Researcher: The target is an HxlR family transcriptional regulator from bacteria, and the binder is an 88-residue helical miniprotein. What does the surface under the binder look like? These are the two starting chains.

Target sequence: MKGKRTNLDDAACAIARSLGVIGDWWSLLIIRDALAGKRRFGELQKSLGMAKNILSARLQKLVEHGILATAPASDGTAYKAYVLTPKGKKLYLVLVALWQWGEEFCFAPGELTYDMVDRQTQKPFQPLELRARDGGVRGPGDLWALPRRAPKARRGTSSRR

Starting binder sequence: SKSLEEKMDIVMGALYEAVMFNPPMEDFEKVYRDARRLIEEYLGDDDLLDRLDEARAYARAGDRAAAAKTLDELFDRVDAAVAEAERQ

Predicted structure:
């Protein structure tokens, strides 16, 4: 068991590598709070109820992976704020997908107490959709993985068959 | 303006992080002075101040584990004291 797995950060699969960064219990919840404007250790700790040493370790990891950056707070360089980087902000669609899936499958009828809404209209968003280059919506049966740089000898010369 | 709770969360969080990240001692001392002033001014609790000064002593001695443990406990006690003060 132990000797058969590699570090997820080095896996060939993009999903596996993503989970090496954000696949723990807390990282996506930290990112959710950062998107909502929580920036300081104390705010995050109070919101998440995490043990302080665990939160500290998670924040360090997210900074190391370039998801968060530290910046001086307005009250001086002795005070740090955590801000989402452009790389970290790109995870917002992962959070939306989790939110929408969670609303559908993880709540009893009438149990929901919050809506995720568009700031401009204050209405819920449409479900996320996967669109092909032709604009058509695709489903789970339409996904296919191909090698990225197939050798020309394998494709060009093999096409005789 | 920031509430007492917000101010305390800021200083206590920054103290804990300073011990965990080991920044220049000047940064720790700045946050320590801010925390001490807030506790004196708004809570007036000598036991909390003694624990804060103990955490500072550990940090200055380089005993980061003891400083972190002291600050972890102190942060929880400060939260409780602030909640009590705001009910009055």
């Amino acid at each position: 068991m132990k000797g058969k797995r590699t570090n997820l950060d080095d896996a060939a699969c993009a999903i596996a590598r993503s989970l090496g960064v954000i696949g723990d219990w807390w990282s996506l919840l930290i990112i959710r709070d950062a998107l909502a404007g929580k920036r300081r250790f104390g705010e995050l700790q109070k919101s998440l109820g995490m043990a302080k040493n665990i939160l500290s370790a998670r924040l360090q990891k997210l900074v190391e992976h370039g998801i968060l950056a530290t910046a001086p707070a307005s009250d001086g360089t002795a005070y740090k704020a955590y801000v989402l980087t452009p790389k970290g902000k790109k995870l917002y669609l992962v959070l939306v997908a989790l939110w929408q899936w969670g609303e559908e499958f993880c709540f009893a009828p009438g149990e929901l107490t919050y809506d995720m809404v568009d700031r401009q209209t204050q209405k819920p968003f449409q479900p996320l959709e996967l669109r092909a280059r032709d604009g058509g919506v695709r489903g789970p049966g339409d996904l296919w993985a191909l090698p990225r740089r197939a050798p020309k000898a394998r494709r060009g010369t093999s096409s005789r068959r | 303006s920031k509430s007492l709770e917000e101010k305390m969360d800021i200083v206590m969080g920054a103290l804990y992080e300073a011990v965990m990240f080991n920044p220049p001692m000047e940064d720790f001392e700045k946050v320590y002075r801010d925390a001490r002033r807030l506790i004196e001014e708004y809570l007036g609790d000598d036991d909390l101040l003694d624990r804060l000064d103990e955490a500072r002593a550990y940090a200055r001695a380089g005993d980061r584990a003891a400083a972190a443990k002291t600050l972890d406990e102190l942060f929880d006690r400060v939260d409780a004291a602030v909640a009590e003060a705001e009910r009055q």

Modeller: It is a mixed surface. Target helices supply F41, G42, K46, K52, N53, S56 and Q60, a strand supplies Y82, and loops add R40, D75, A78 and Y79. So there are greasy and aromatic spots beside two exposed lysines. The binder's helix 1 lies across much of it: D9 forms a salt bridge with K46, I10 and A14 rest on Y79, and Y16 and E17 cover F41. From helix 2, D34 hydrogen-bonds to Y79. From helix 4, D72 and D76 pair with K52, and D79 with K46. All of this, structures and binding effects alike, comes from computation; none of it has been measured at the bench.

Researcher: The first step changes helix 2 of the binder: D27E/K30I/D34E. Would that leave it binding the target any differently from the parent, which for now is the starting design?

Modeller: Yes, far more weakly, by prediction, so the parent stays. D27 and K30 both touch the target's A78, and their replacements hold no steady contact. E34 keeps only a faint touch on Y79 and loses the hydrogen bond. Glutamate has the same charge as aspartate but is longer, which may not suit the spot facing Y79.

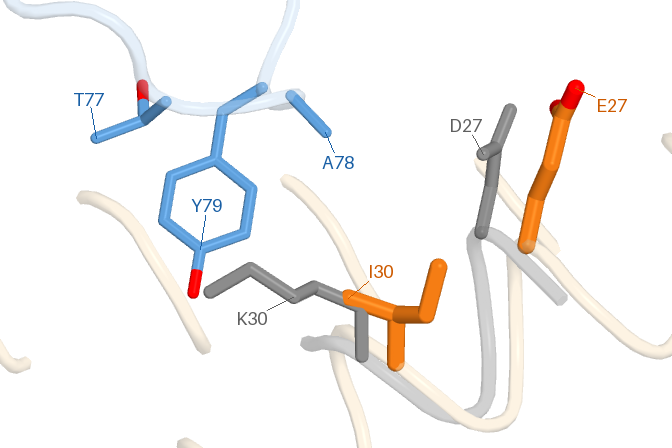
D27E and K30I on the binder, near target residues T77, A78 and Y79, with old side chains in gray, new ones in orange and the target in blue. Each close-up shows one of several predicted models, with close polar atoms joined by dashes; only those that persist from model to model count as bonds in the text.

Researcher: With respect to the target, does the A14D/D27Y/D76Q variant bind more tightly than that same parent?

Modeller: No; binding is predicted to be much weaker, and the parent is kept. In the parent, A14 sits against Y79, D27 against A78, and D76 pairs with K52. The variant has no reliably predicted placement, so its new contacts can't be read. One plausible factor is that Q76 is neutral and cannot form a salt bridge with K52.

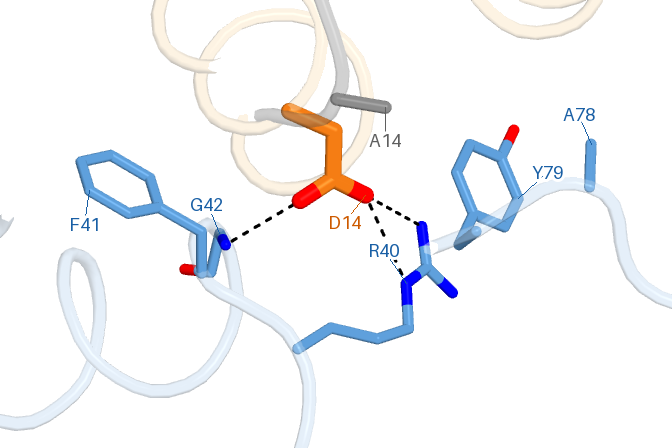
A14D on helix 1 of the binder, near target residues R40, F41, G42, A78 and Y79.

Researcher: Does M20R/D34R reduce how well the binder holds onto the target?

Modeller: Yes, the predicted hold drops a great deal, and the parent stands. On helix 1, M20 only grazes S56 and Q60, and R20 does little more. On helix 2, R34 gives up the hydrogen bond to Y79 for light touches on D75, T77 and Y79, while K30 and V31 come away from A78. Arginine's bulk may be what disturbs this edge, though the two changes can't be separated.

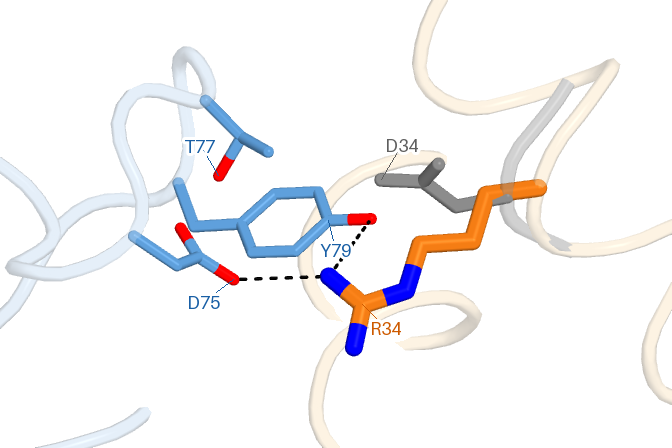
D34R on helix 2 of the binder, near target residues D75, T77 and Y79.

Researcher: Any binding penalty from I10F/Y16F/F21R, all on helix 1?

Modeller: Yes, a clear penalty is predicted, so the parent is unchanged. F10 still covers R40 and Y79 and adds A73. F16 keeps its packing on F41, K52 and N53 but, without a hydroxyl, loses the hydrogen bond to the backbone of N53. R21 swaps packing on Q60 for a hydrogen bond to Y82, and sits near K80. That closeness of like charges probably counts against it, but the share of each change is unknown.

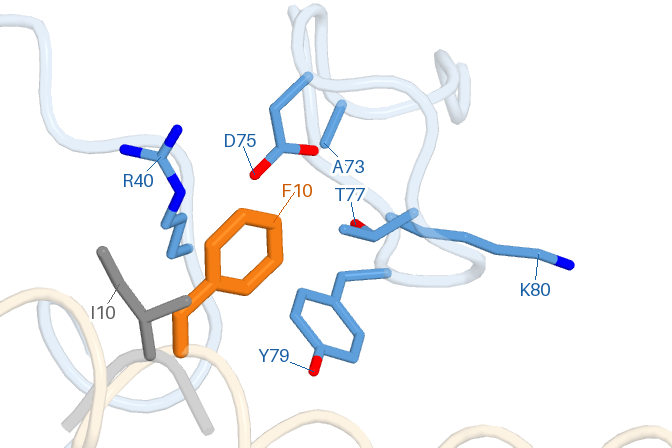
I10F on helix 1 of the binder, near target residues R40, A73, D75, T77, Y79 and K80.

Researcher: Is K2L/F21N likely to make the binder stickier toward the target?

Modeller: No, its stickiness is predicted to be about the same, and the parent is kept. Position 2, in the loop before helix 1, has no steady contact either way. At position 21, F21 packs on Q60, whereas N21 hydrogen-bonds to it. A polar contact seems able to stand in for a greasy one beside this polar residue.

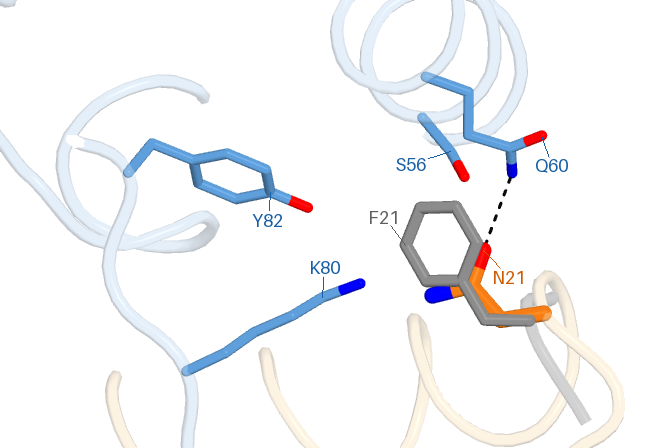
F21N on helix 1 of the binder, near target residues S56, Q60, K80 and Y82.

Researcher: Keep K2L, leave F21 alone, and change helix 4 instead: K2L/F75Y. Does that make the association less stable?

Modeller: No, the association is predicted to become more stable, and this variant becomes the parent. F75 lies on K52; Y75 covers both K52 and F41. L2 just grazes D75. Some contacts go, including the E5 salt bridge with K46. The wider aromatic contact of Y75 may explain the gain, since K2L made no clear difference alongside F21N, but no variant tests F75Y alone.

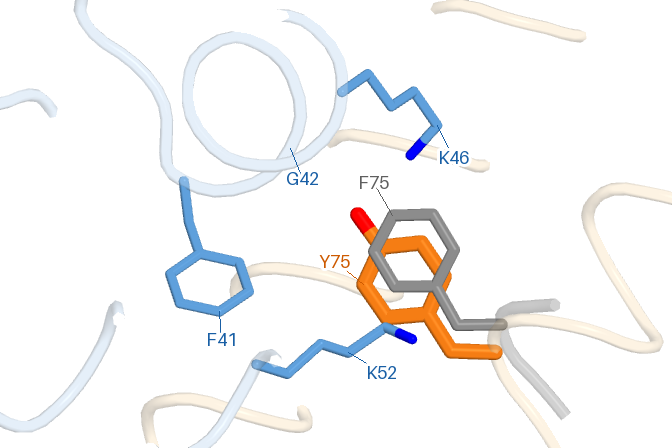
F75Y on helix 4 of the binder, near target residues F41, G42, K46 and K52.

Researcher: From the new parent, would A14V/E17Y/M20S on helix 1 leave the binder binding any differently?

Modeller: Yes, much more weakly, according to the prediction, so the parent holds. There, A14 rests on Y79, E17 covers F41 and Y82 with a hydrogen bond to Y82, and M20 packs on N53 and S56. The variant's placement is too uncertain to show what replaces them. Extra bulk at 14 and 17 could be a problem in such a close-packed stretch.

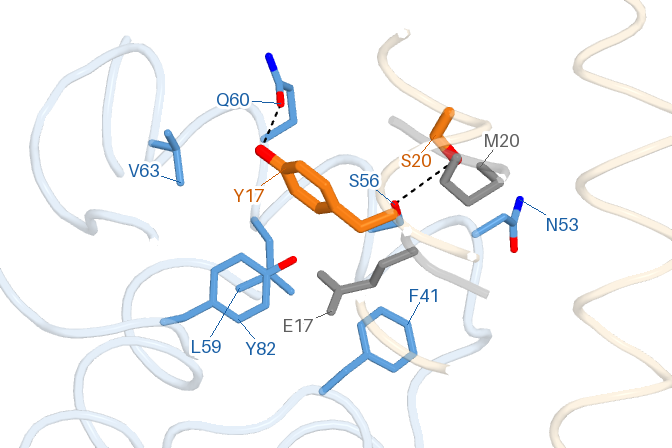
E17Y and M20S on helix 1 of the binder, near target residues F41, N53, S56, L59, Q60, V63 and Y82.

Researcher: Does the L2K/M20E/A66E variant bind more tightly than the parent?

Modeller: No, binding is predicted to be essentially unchanged, and the parent stays. K2 loses the light touch on D75, E20 keeps S56 but not N53, and position 66 on helix 4 faces no target residue before or after. Contacts with A78 return from D27, K30 and V31, which may offset the small losses.

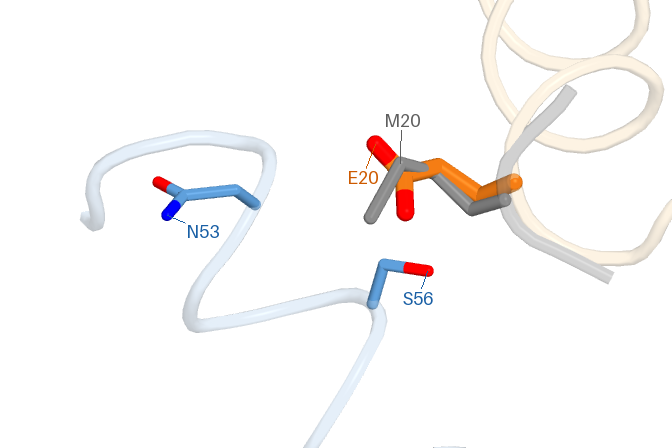
M20E on helix 1 of the binder, near target residues N53 and S56.

Researcher: F21N comes back here, with two other changes: F21N/V31A/A66S. Does this reduce the hold?

Modeller: No, the hold is predicted to become firmer, and this variant is the new parent. N21 packs on Q60 and hydrogen-bonds to it. On helix 2, A31 still rests on Y79 despite being smaller than valine. S66 touches nothing on the target. The smaller side chain at 31 may fit better against Y79, but the gain belongs to the set, not to any one change.

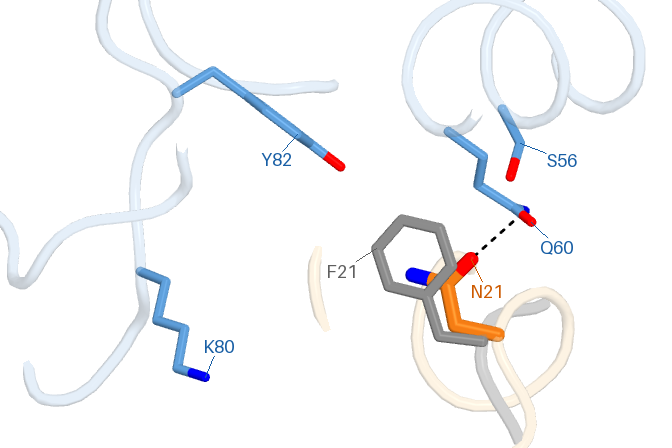
F21N on helix 1 of the binder, near target residues S56, Q60, K80 and Y82.

Researcher: Any binding penalty from D9Y/E17I/K30W?

Modeller: Yes, a large one is predicted, and the parent is retained. Y9 packs on G42, E43 and K46, but the salt bridge from D9 to K46 is gone. I17 stays on F41 and picks up S56, yet leaves Y82. W30 packs on A78. Losing a negative charge opposite K46 is a reasonable suspect, even with E5 now pairing with that lysine.

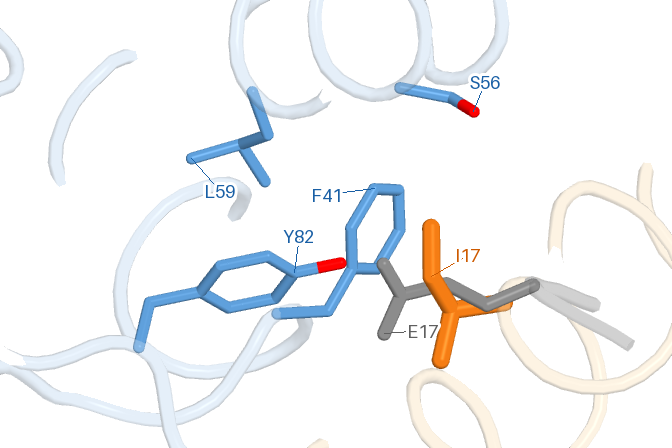
E17I on helix 1 of the binder, near target residues F41, S56, L59 and Y82.

Researcher: Is D9S/E17D/D76Q likely to make the binder stickier?

Modeller: No, it is predicted to be far less sticky, so the parent remains. S9 only brushes G42 and K46, and Q76 has no steady contact. D17 keeps F41 and Y82 and even gains a salt bridge with K80, which evidently doesn't rescue the set. The likeliest cause is the removal of two negative charges that face K46 and K52.

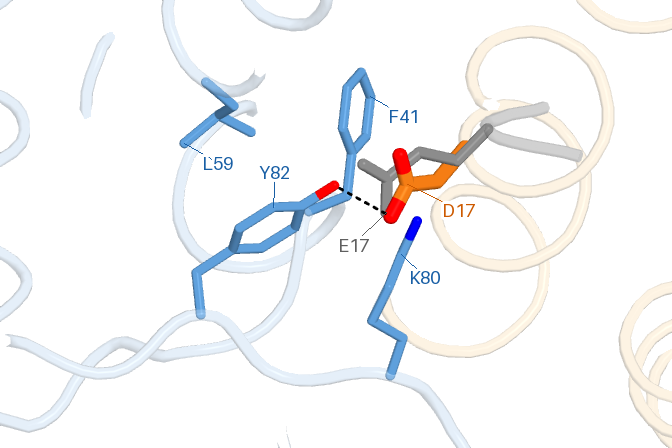
E17D on helix 1 of the binder, near target residues F41, L59, K80 and Y82.

Researcher: Does D9T/I10R/D34F make the association less stable?

Modeller: Yes, much less stable, by prediction, and the parent is kept. T9 packs on G42 without the salt bridge to K46. R10 pairs with E43 and D75 but lies close to R40, another positive charge. F34 barely meets G76, and D34's hydrogen bond to Y79 is lost. Swapping polar or charged partners for mismatched ones may be the common thread.

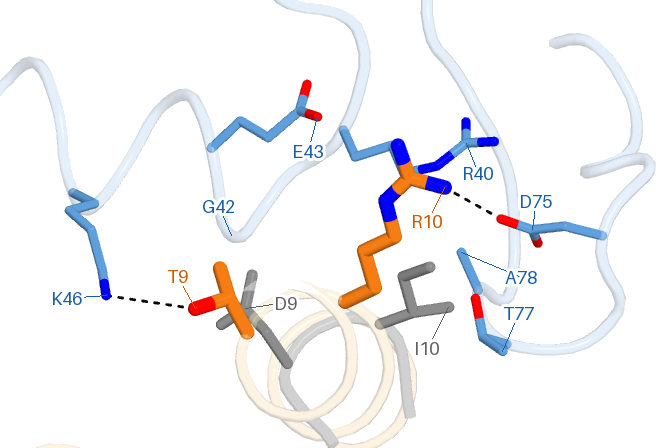
I10R and D9T on helix 1 of the binder, near target residues R40, G42, E43, K46, D75, T77 and A78.

Researcher: Would E17L/P23E/R64K leave the binder binding any differently from the parent?

Modeller: Yes, more strongly, the prediction says, and it becomes the parent. L17 still packs on F41 and Y82 but gives up the hydrogen bond to Y82. Positions 23, in a loop, and 64, on helix 4, have no steady target contact before or after. A greasy side chain probably suits the space between two aromatic residues better than a charged one, though E17L isn't tested alone.

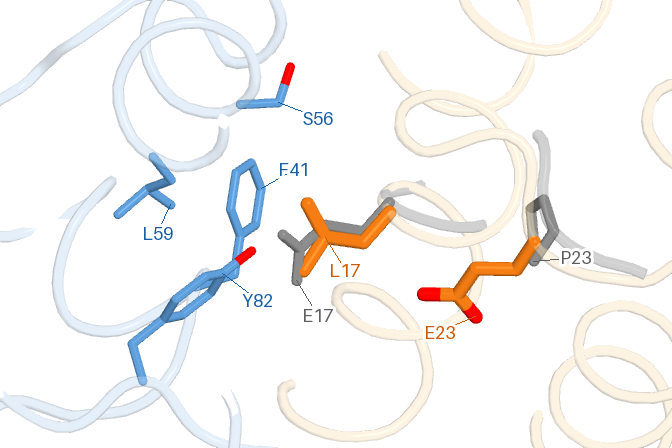
E17L and P23E on the binder, near target residues F41, S56, L59 and Y82.

Researcher: With respect to the target, does D9Y/A31V/D72E bind more tightly than this parent?

Modeller: No; binding is predicted to be far weaker, and the parent stays. In it, D9 pairs with K46, A31 rests on Y79 and D72 pairs with K52. The variant's placement isn't dependable, so what happens to each contact is unclear. Tyrosine at 9 cannot supply the negative charge that K46 meets in the parent, which may contribute.

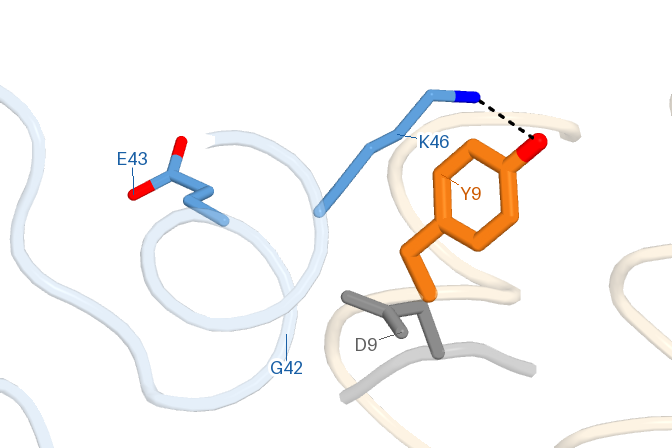
D9Y on helix 1 of the binder, near target residues G42, E43 and K46.

Researcher: Does L2M/A31V/Y75W reduce the hold?

Modeller: Yes, the hold is predicted to fall sharply, and the parent is kept. M2 loses D75. Yet V31 still rests on Y79, and W75 covers F41 and K52 and adds G42. The contacts don't account for so large a drop.

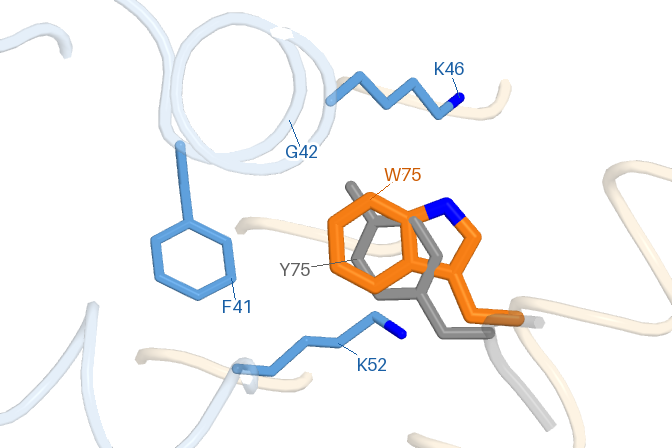
Y75W on helix 4 of the binder, near target residues F41, G42, K46 and K52.

Researcher: Any binding penalty from D72Y/D76W, both on helix 4?

Modeller: Yes, a heavy penalty is predicted, and the parent stands. Both aspartates form salt bridges with K52. The new side chains have no trustworthy placement, but neither carries a negative charge for that lysine, a probable reason for the loss.

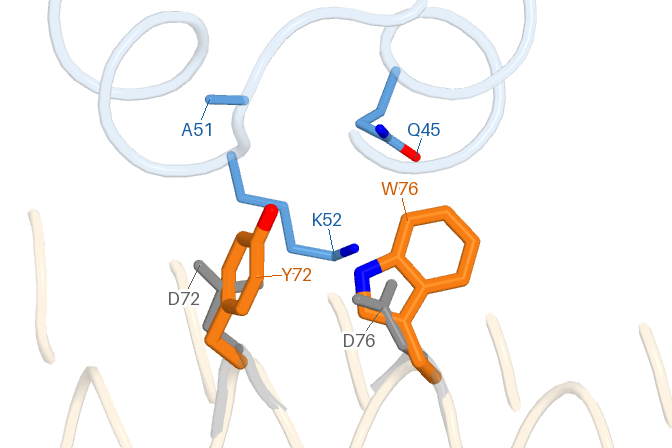
D76W and D72Y on helix 4 of the binder, near target residues Q45, A51 and K52.

Researcher: Is Y16W/K30P likely to make the binder stickier?

Modeller: No, it is predicted to be much less sticky, and the parent is unchanged. W16 packs on F41, K52 and N53 and hydrogen-bonds to S56 and the backbone of K52, but not to the backbone of N53 as Y16 does. K30 only grazes A78 and Y79. The contacts at 16 look ample, so the trouble may lie with P30, since proline fits poorly within a helix.

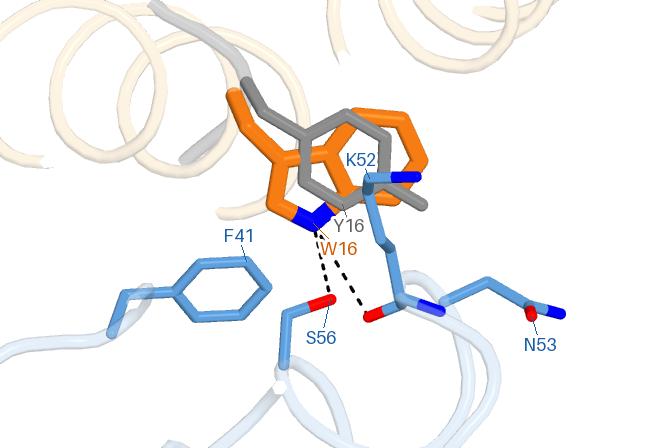
Y16W on helix 1 of the binder, near target residues F41, K52, N53 and S56.

Researcher: Which design stands as the overall best, then?

Modeller: The one that brought in E17L/P23E/R64K, on top of K2L/F75Y and F21N/V31A/A66S. It is predicted to bind far more strongly than the starting design.

Final binder sequence: SLSLEEKMDIVMGALYLAVMNNEPMEDFEKAYRDARRLIEEYLGDDDLLDRLDEARAYARAGDKASAAKTLDELYDRVDAAVAEAERQ

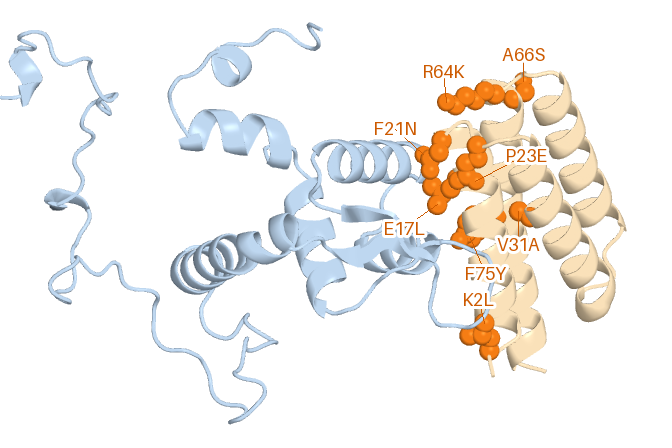
The whole final complex, with the target in pale blue, the binder in pale orange and the side chains that differ from the start as orange spheres.

Researcher: What does this target want from a binder?

Modeller: The predictions favor negative charge opposite the target's lysines: D9 and D79 at K46, D72 and D76 at K52. Every set that alters D9, D72 or D76 is predicted to do far worse, though always with other changes present; D79 is never varied. They favor keeping D34 by Y79, where glutamate, arginine and phenylalanine all appear in poor sets. Tyrosine at 16 and 75 suits F41 and K52, and tryptophan at either is in a losing set. Leucine at 17 looks suited to F41 and Y82, while tyrosine, isoleucine and aspartate there come with large losses. Small alanines at 14 and 31 fit against Y79. Position 21 accepts asparagine beside Q60, and 20 seems to tolerate glutamate. What to avoid is positive charge near R40 or K80, bulk at 14, and trust in contact counts alone: several sets gain contacts and are still predicted to bind worse. Since changes came in groups, these are leanings, not proofs.